# Design review: a minibinder for a filamentous hemagglutinin N-terminal domain-containing protein

The target is a filamentous hemagglutinin N-terminal domain-containing protein from Gammaproteobacteria.

Target sequence: MPPPTAPPDQHPDPSPAGVSRNTYQQFDITPQGAILNNARTPTQTHLAGTVQGNPWLAAGTAKIILNEVNSSTPSQLHGSMEVAGARAQLIIANPSGITCNGCGVINAHQLTLTTGTPSLTPVAP

Starting binder sequence: SSRYVRIEFKAKTQEEVEEGIKAAKKFLKENGLEKLMKKIPPLNIPFIPEDEDGTEIVLEFYD

Backbone model:
């Protein structure tokens, strides 16, 4: 089966620290956009109207949605990425590079685009 | 010493995103870091304002 080339609608359980860690061989967003479902119950979205809750969130919603890309090509982000439900930090990490041309976020308090390796140390000053 | 570019700013609108990127590029140019300017991706971010605080944008890439 070919590996996914776009984020799934449903991200997996967050860790106890609130981090949902997703690994892709390729991560691209078309102009239609994508929804990263961080809701436990039906919720309204800008991109798709009402969506059902994500069944993988029994232990809670994510605080950080981390998308790590292990590819030899840059990510092509050509549409909006909407966090459905609880607001989160959204991180896209691709050491091969990232192009954002018409990309964006909805319902995220932070968007990180990085070509480094993320270090997730949740330290409050 | 590791060398990388880290750009942080808050934005509520596409105009504020563009102004943030322009300021970062101007700063890099004025300090002789022009090679890093082309690692800043074009950002066209349509925002739905969350509230008065906006969204923090963080761009990190390495030399």
């Amino acid at each position: 089966m070919p590996p996914p080339t776009a984020p799934p609608d449903q991200h997996p359980d967050p860790s106890p620290a609130g981090v949902s860690r997703n690994t892709y061989q390729q991560f691209d967003i078309t102009p239609q956009g994508a929804i990263l479902n961080n809701a436990r119950t039906p919720t309204q979205t800008h991109l798709a109207g009402t969506v059902q809750g994500n069944p993988w969130l029994a232990a809670g919603t994510a605080k950080i949605i981390l998308n790590e890309v292990n590819s030899s090509t840059p990510s092509q982000l050509h549409g909006s990425m909407e966090v459905a439900g609880a607001r989160a930090q959204l991180i896209i990490a691709n050491p091969s590079g990232i192009t954002c041309n018409g990309c964006g976020v909805i319902n995220a308090h932070q968007l990180t685009l990085t070509t480094g390796t993320p270090s997730l140390t949740p330290v409050a000053p | 010493s590791s060398r990388y570019v880290r750009i942080e700013f808050k934005a509520k609108t596409q105009e504020e995103v563009e102004e943030g990127i322009k300021a970062a590029k101007k700063f890099l140019k004025e300090n002789g870091l022009e090679k890093l300017m082309k690692k800043i991706p074009p950002l066209n971010i349509p925002f739905i304002p969350e509230d008065e605080d906006g969204t923090e944008i963080v761009l990190e890439f390495y030399d």

All structures and binding effects described here are predicted by computation, not measured in a laboratory.

## The binder's second strand and the loop before it

Trial 1 makes the replacement I57D, and the predicted change in binding is a large decrease. The starting design remains the reference, the best design so far and the one on which the next trial builds. The binder's Ile57 rests against the target's Leu111, whereas the aspartate variant cannot be placed reliably on the target. Putting a charge against a hydrophobic side chain is the likely cost.

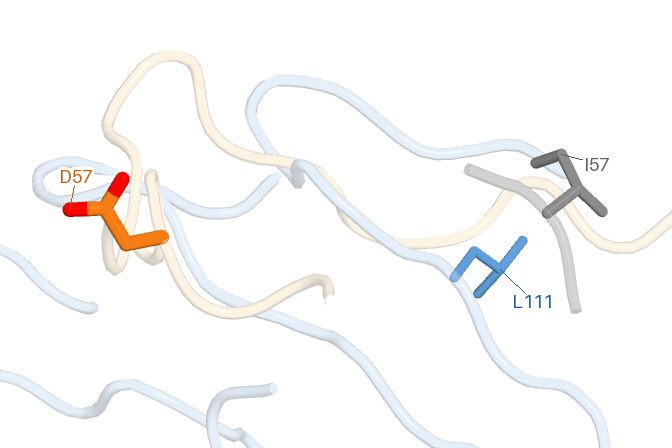
I57D is laid onto the earlier design's pose beside target Leu111, with the old side chain gray, the new one orange and the target residue blue. Throughout, dashed lines are the polar contacts of just the one model drawn; the discussion ignores those that don't recur across predictions.

In trial 2, E60W/F61D is predicted to be a far worse binder than the reference. The binder's Glu60 pairs its backbone with target Leu113 and Thr115 and hydrogen-bonds to Thr114, while the binder's Phe61 only grazes Thr115. The variant has no dependable pose, so the effects of a bulky tryptophan and of trading an aromatic ring for a charge cannot be separated.

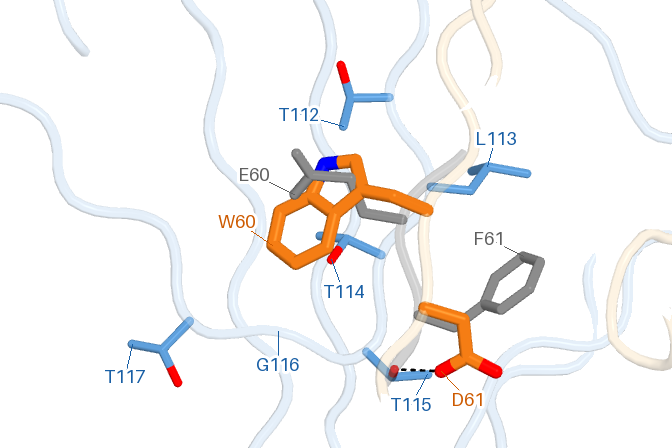
E60W/F61D is shown along the target stretch from Thr112 to Thr117.

Trial 3, F47G/T55Q, counts as a heavy loss in predicted binding. In the reference, Phe47 brushes target Val105, and Thr55 hydrogen-bonds to the backbone of target Ala108 while lying against Gln110. The variant's placement is uncertain. Glycine may loosen the loop, or the longer glutamine may fit the strand poorly.

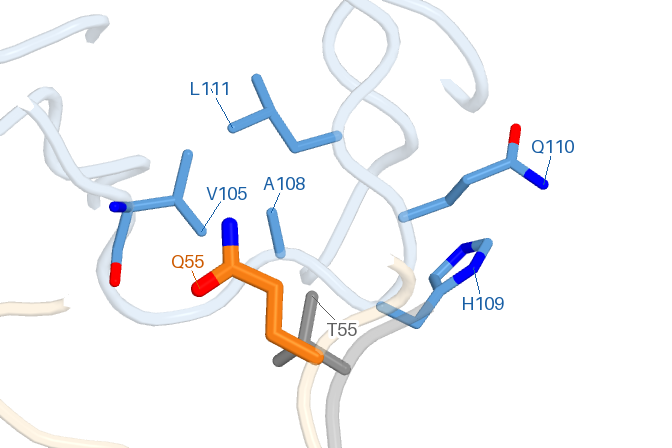
T55Q is overlaid on the earlier pose near target Val105, Ala108 and Gln110.

For trial 4, I45F/F47V/E56R, the computed verdict is a roughly equivalent binder, and the reference stays. The binder's Phe45 sits more fully on target Gly104 and Val105, and its Pro41 settles against target Cys100, but Val47 makes no lasting contact. Arg56 keeps the backbone pairing with target His109 and Leu111 while losing glutamate's hydrogen bond to Gln110. These gains and losses may cancel.

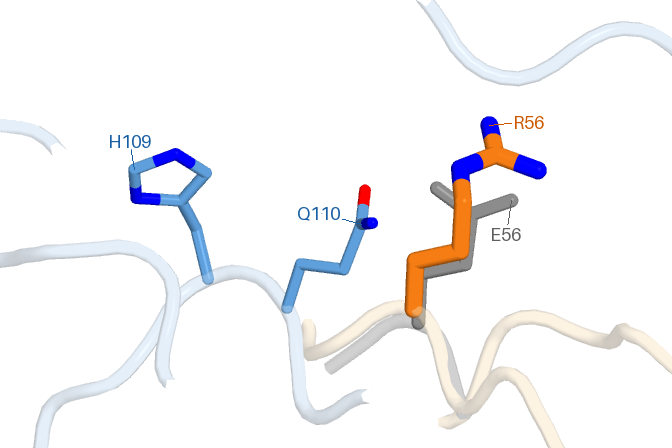
E56R is shown beside target His109 and Gln110.

In trial 5, the E50K/I57V/V58E form is predicted to perform worse than the reference. Lys50 gains contact with target His46, but the shorter Val57 hardly reaches target Leu111. Glu58 keeps its backbone pairing and adds a hydrogen bond to target Thr112, yet target Gln110 loses both its contact with position 58 and its hydrogen bond from the binder's Glu56. The new contacts apparently do not repay the thinner packing along the strand.

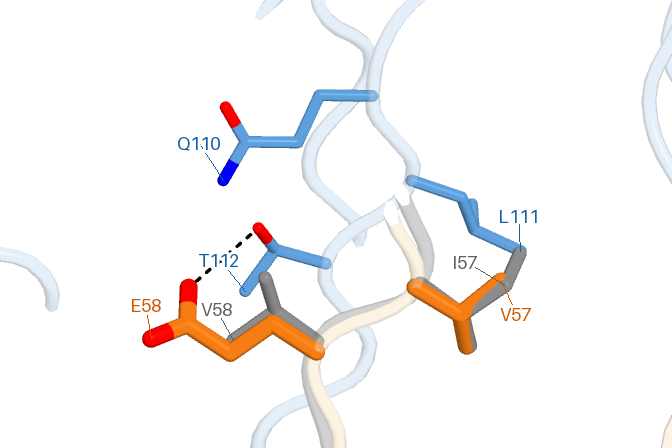
I57V/V58E is shown with target Gln110, Leu111 and Thr112.

Modelling of trial 6 suggests that L43V/I57Y binds less strongly than the reference. Val43 lies against target Cys103, where leucine skimmed Cys100 and Leu113, and the binder's Pro41 gains contact with target Cys100. Tyr57 still meets target Leu111, as isoleucine did. These contacts do not explain the decline.

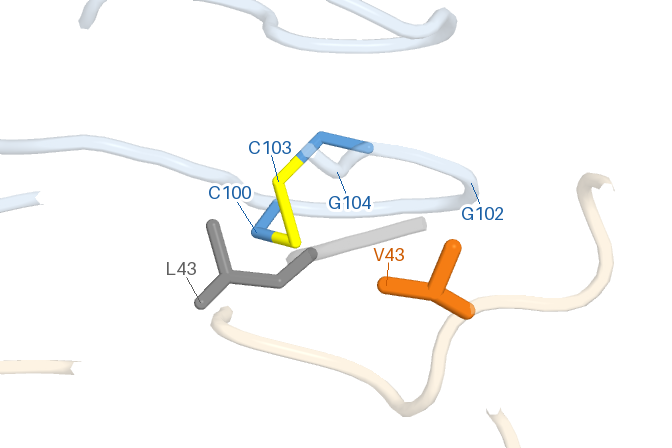
L43V is shown near target Cys100 and Cys103, with the old binder laid onto the new pose.

Trial 7, L43F/L59E, brings a large decrease in predicted binding. The binder's Leu59 rests on target Leu113, which its Leu43 also touches lightly, and the variant has no reliable pose. A carboxylate probably suits this hydrophobic spot poorly, although the larger ring at position 43 could contribute.

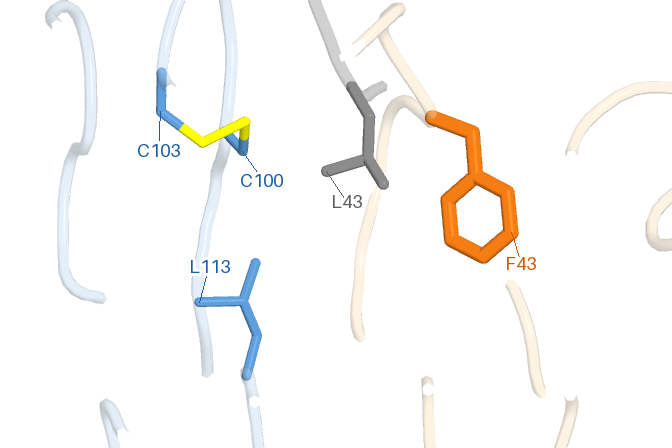
L43F is overlaid on the earlier pose with target Cys100, Cys103 and Leu113.

In trial 8, P41Y/E50Y/F61R is modelled as a far worse binder than the reference. The original residues make little contact: Pro41 skims target Ile98 to Cys100, Phe61 grazes target Thr115, and Glu50 has no steady partner. With no trustworthy placement for the variant, the contacts leave this loss unexplained.

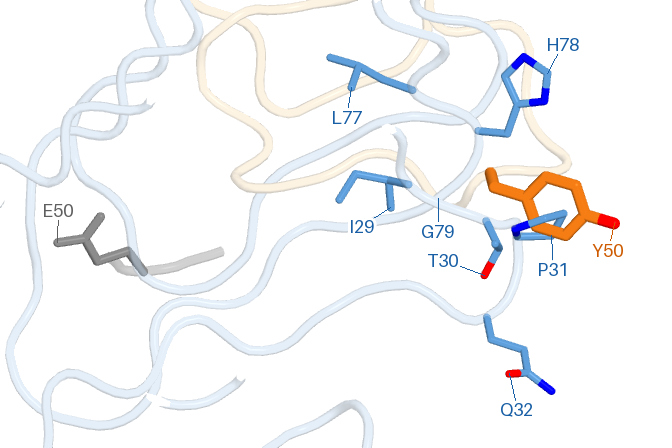
E50Y is overlaid on the earlier pose near target Ile29 to Gln32 and Leu77 to Gly79.

Trial 9, P46I/Y62E, loses by a wide margin in predicted binding. In the reference, Pro46 lightly meets target Gly102 and Cys103, while Tyr62 lies over target Thr115 and Gly116 and makes a backbone hydrogen bond to Thr115. The variant's pose is unresolved. Losing either the aromatic cover or proline's restraint on the loop could be responsible.

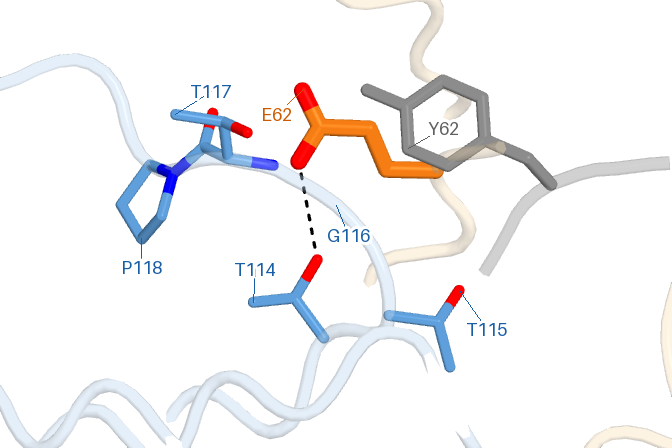
Y62E is shown beside target Thr114 to Pro118.

## The binder's loop along target Ile98 to Gly104

For trial 10, P41S, the computed verdict is a greatly improved binder, which becomes the reference. Where proline only skimmed the target, Ser41 forms a backbone-to-backbone hydrogen bond with target Ile98. Further along, the binder's Pro46 settles against target Cys103 and Gly104. Proline has no backbone NH and restricts the chain's angles, so replacing it plausibly lets the loop align with the target's backbone.

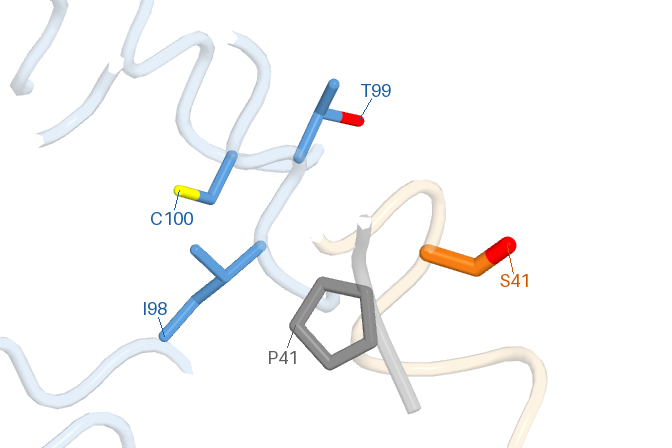
P41S is shown with target Ile98, Thr99 and Cys100.

In trial 11, the N44V/P46G/D51N form is predicted to perform on a par with the reference and is not kept. Val44 retains backbone bonds to target Cys100 and Gly102 but loses asparagine's bond to Asn101. Gly46 exchanges proline's packing for a backbone bond to target Cys103, and Asn51 gives up a salt bridge to target Arg87. The original side chains seem dispensable in this combination, perhaps because backbone bonding compensates.

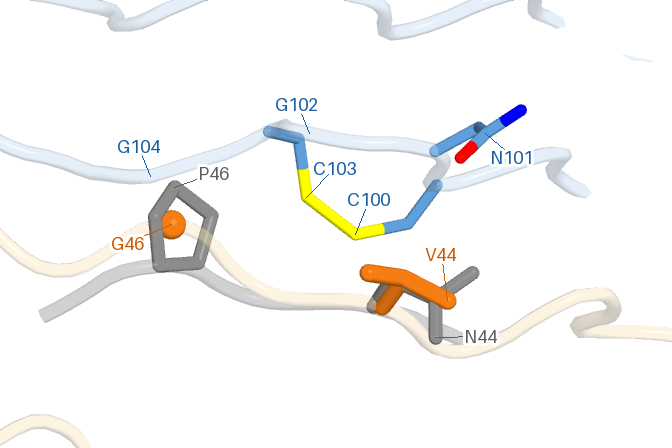
N44V/P46G is shown along target Cys100 to Gly104.

Modelling of trial 12 suggests that L43F/L59R binds far less strongly than the reference. The binder's Leu43 and Leu59 lie against target Cys100 and Leu113 respectively, and the variant cannot be positioned with confidence. Both signs of charge at position 59 now accompany large losses, suggesting a need for a hydrophobic side chain, but both come with L43F.

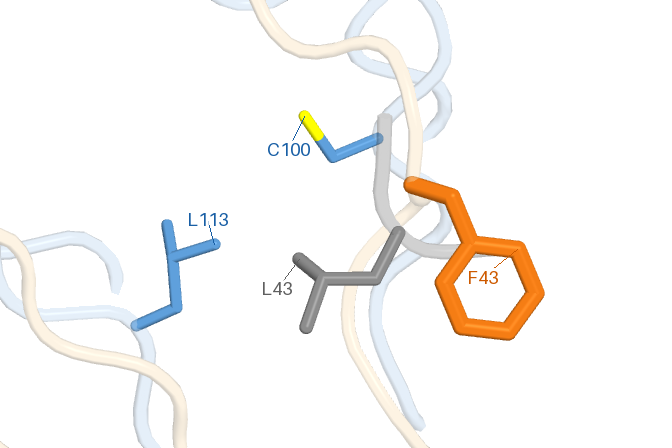
L43F is overlaid on the earlier pose beside target Cys100 and Leu113.

## The surfaces around target Thr114 and Val105

Trial 13, E15K/E60L, gives an increase in predicted binding and becomes the reference. Binder position 15, in the first helix, has no steady target contact before or after. Leu60 keeps the backbone pairing with target Leu113 and Thr115 and still lies against Thr114, now hydrogen-bonding to it through the backbone. Leucine may suit the threonine's methyl group better than a carboxylate does, though an indirect effect of Lys15 cannot be excluded.

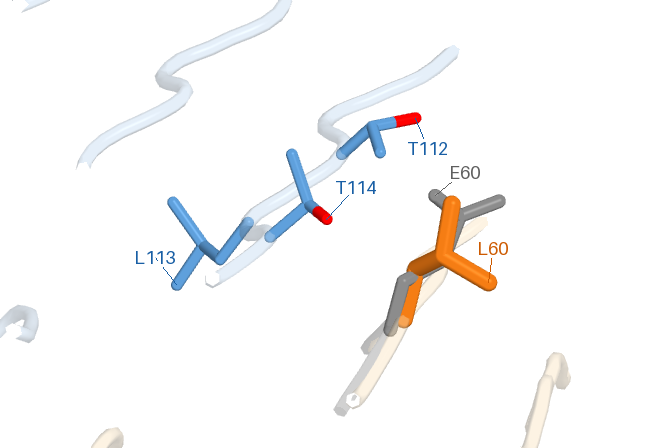
E60L is shown with target Thr112, Leu113 and Thr114.

In trial 14, I48F is predicted to be a worse binder than the reference. Ile48 fits against target Gly104 and Ile106, whereas the phenylalanine only brushes Val105 and Ile106. The binder's Ser41 gains a backbone bond to target Thr99, but Pro46 loses its packing against target Cys103, and Glu50 its bond to the backbone of target Asn107. In this setting, the ring seems to unsettle the loop.

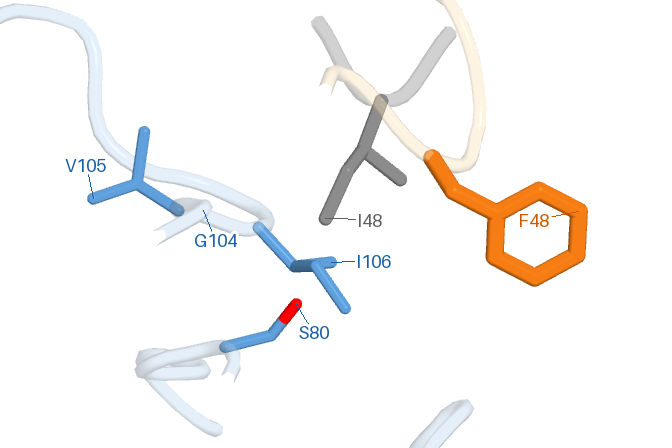
I48F is shown near target Ser80, Gly104, Val105 and Ile106.

Trial 15, I40V/L60E/Y62D, counts as a large loss in predicted binding. Ile40 lies across target Leu113 to Thr115, while the smaller valine only grazes Ile98 and Leu113. Glu60 preserves the strand pairing, and Asp62 still meets target Gly116 but loses the backbone bond to Thr115. The binder's Pro42 gains contact with target Asn101, while its Ile48 and Glu50 lose contact with target Gly104 and Ile106 respectively. A weaker hold around Thr115 is a plausible cause, with no single replacement isolated.

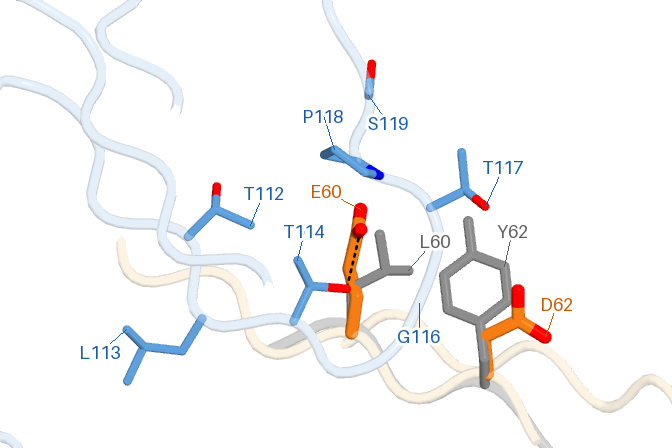
L60E/Y62D is shown with target Thr112 to Thr114 and Gly116 to Ser119.

For trial 16, P46Y, the computed verdict is an impaired binder. Proline covers target Gly102 to Gly104, while tyrosine rests only on Gly102 and adds a backbone bond to Cys103. The binder's Ser41 gains a backbone bond to target Thr99, but Ile48 leaves target Gly104. Since glycine is tolerated here in trial 11, alongside other replacements, tyrosine's bulk is a likelier problem than proline's absence.

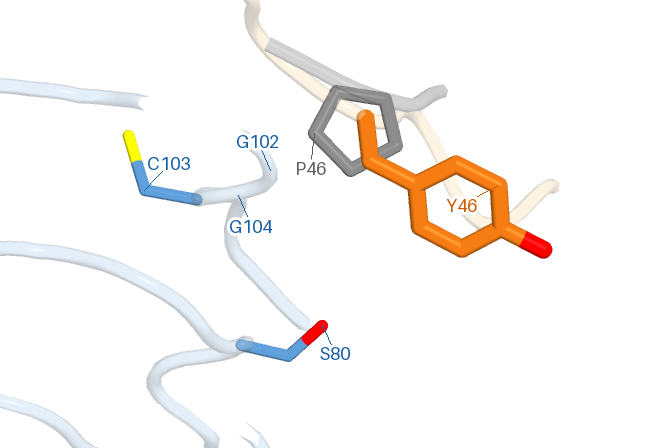
P46Y is shown beside target Ser80 and Gly102 to Gly104.

In trial 17, the P42N/I48F/T55I form is predicted to perform better than the reference and takes its place. Phe48 keeps isoleucine's contacts with target Gly104 and Ile106 and adds Ser80 and Val105. Ile55 sits against target Val105 and Gln110, which threonine only brushed. Asn42 meets target Asn101 in place of proline's contacts with Thr99 and Cys100. The binder's Ser41 and Leu43 now pair with the backbone of target Cys100, and Ser41 also bonds to target Thr99.

There are costs: the binder's Pro46 loses contact with target Cys103, and its Glu50 with target Ile106 and Asn107. Because I48F alone is unfavorable, its companions may reposition the loop to accommodate the ring, or may supply the gain themselves.

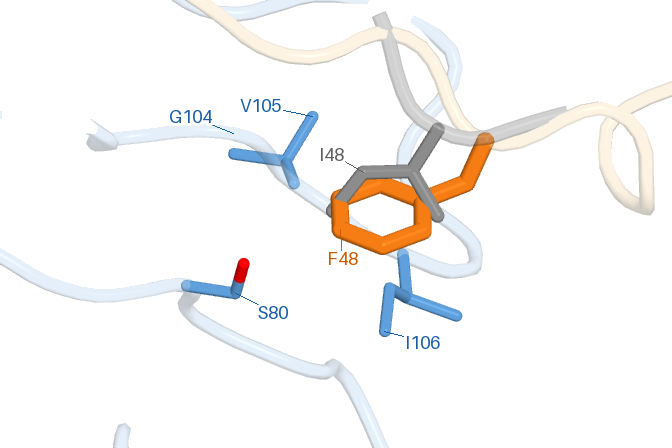
I48F is shown among target Ser80, Gly104, Val105 and Ile106.

## The contacts at target Thr99 and Leu113

Modelling of trial 18 suggests that S41A/L59K binds far less strongly than the reference, which stays. Ser41 bonds to target Ile98, Thr99 and Cys100, Leu59 rests on target Leu113, and the variant has no dependable pose. Alanine can still make backbone bonds, so another charge at position 59 is the stronger suspect, this time without L43F. The missing serine hydroxyl may also matter.

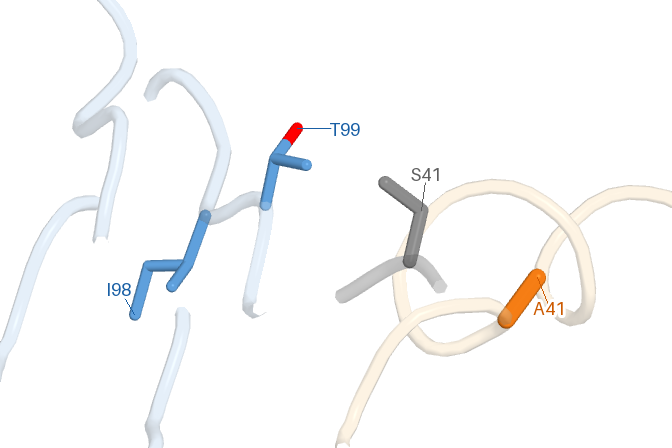
S41A is overlaid on the earlier pose beside target Ile98 and Thr99.

## The whole interface

The best design is that of trial 17, carrying E15K/P41S/P42N/I48F/T55I/E60L. It is predicted to bind far better than the start, and its interface is modelled with confidence.

Final binder sequence: SSRYVRIEFKAKTQKEVEEGIKAAKKFLKENGLEKLMKKISNLNIPFFPEDEDGIEIVLLFYD

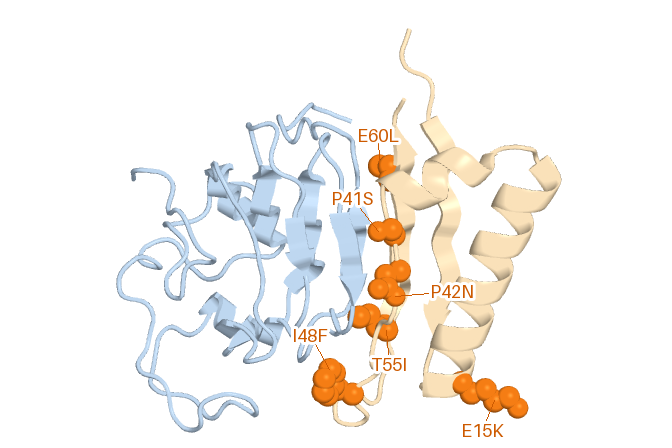
The final complex is shown with the target pale blue, the binder pale orange and the side chains that differ from the start as orange spheres.

The predictions favor a binder that pairs its backbone with two stretches of this target. Binder positions 56, 58, 60 and 62 follow target His109 to Thr115, while positions 39, 41, 43 and 44 follow target Ile98 to Cys103. Serine in place of proline at binder position 41 is the only gain traced to a single replacement.

Around that pairing, the predictions favor mostly hydrophobic binder side chains: isoleucine at 57 near target Leu111, valine at 58, leucine at 59 against target Leu113, and Ile40, Leu60 and Tyr62 around target Thr114 and Thr115. Most of these preferences rest on combined replacements. Phe48 is favored in the company of Asn42 and Ile55, but not alone. The binder's Asp51 and Asp53 form salt bridges with target Arg87, although the Asp51 bridge appears dispensable in trial 11.

The predictions argue against aspartate at binder position 57, tyrosine at 46 and, very likely, any charge at 59. More tentatively, they disfavor exchanging the aromatic residues at 61 and 62 for charged ones.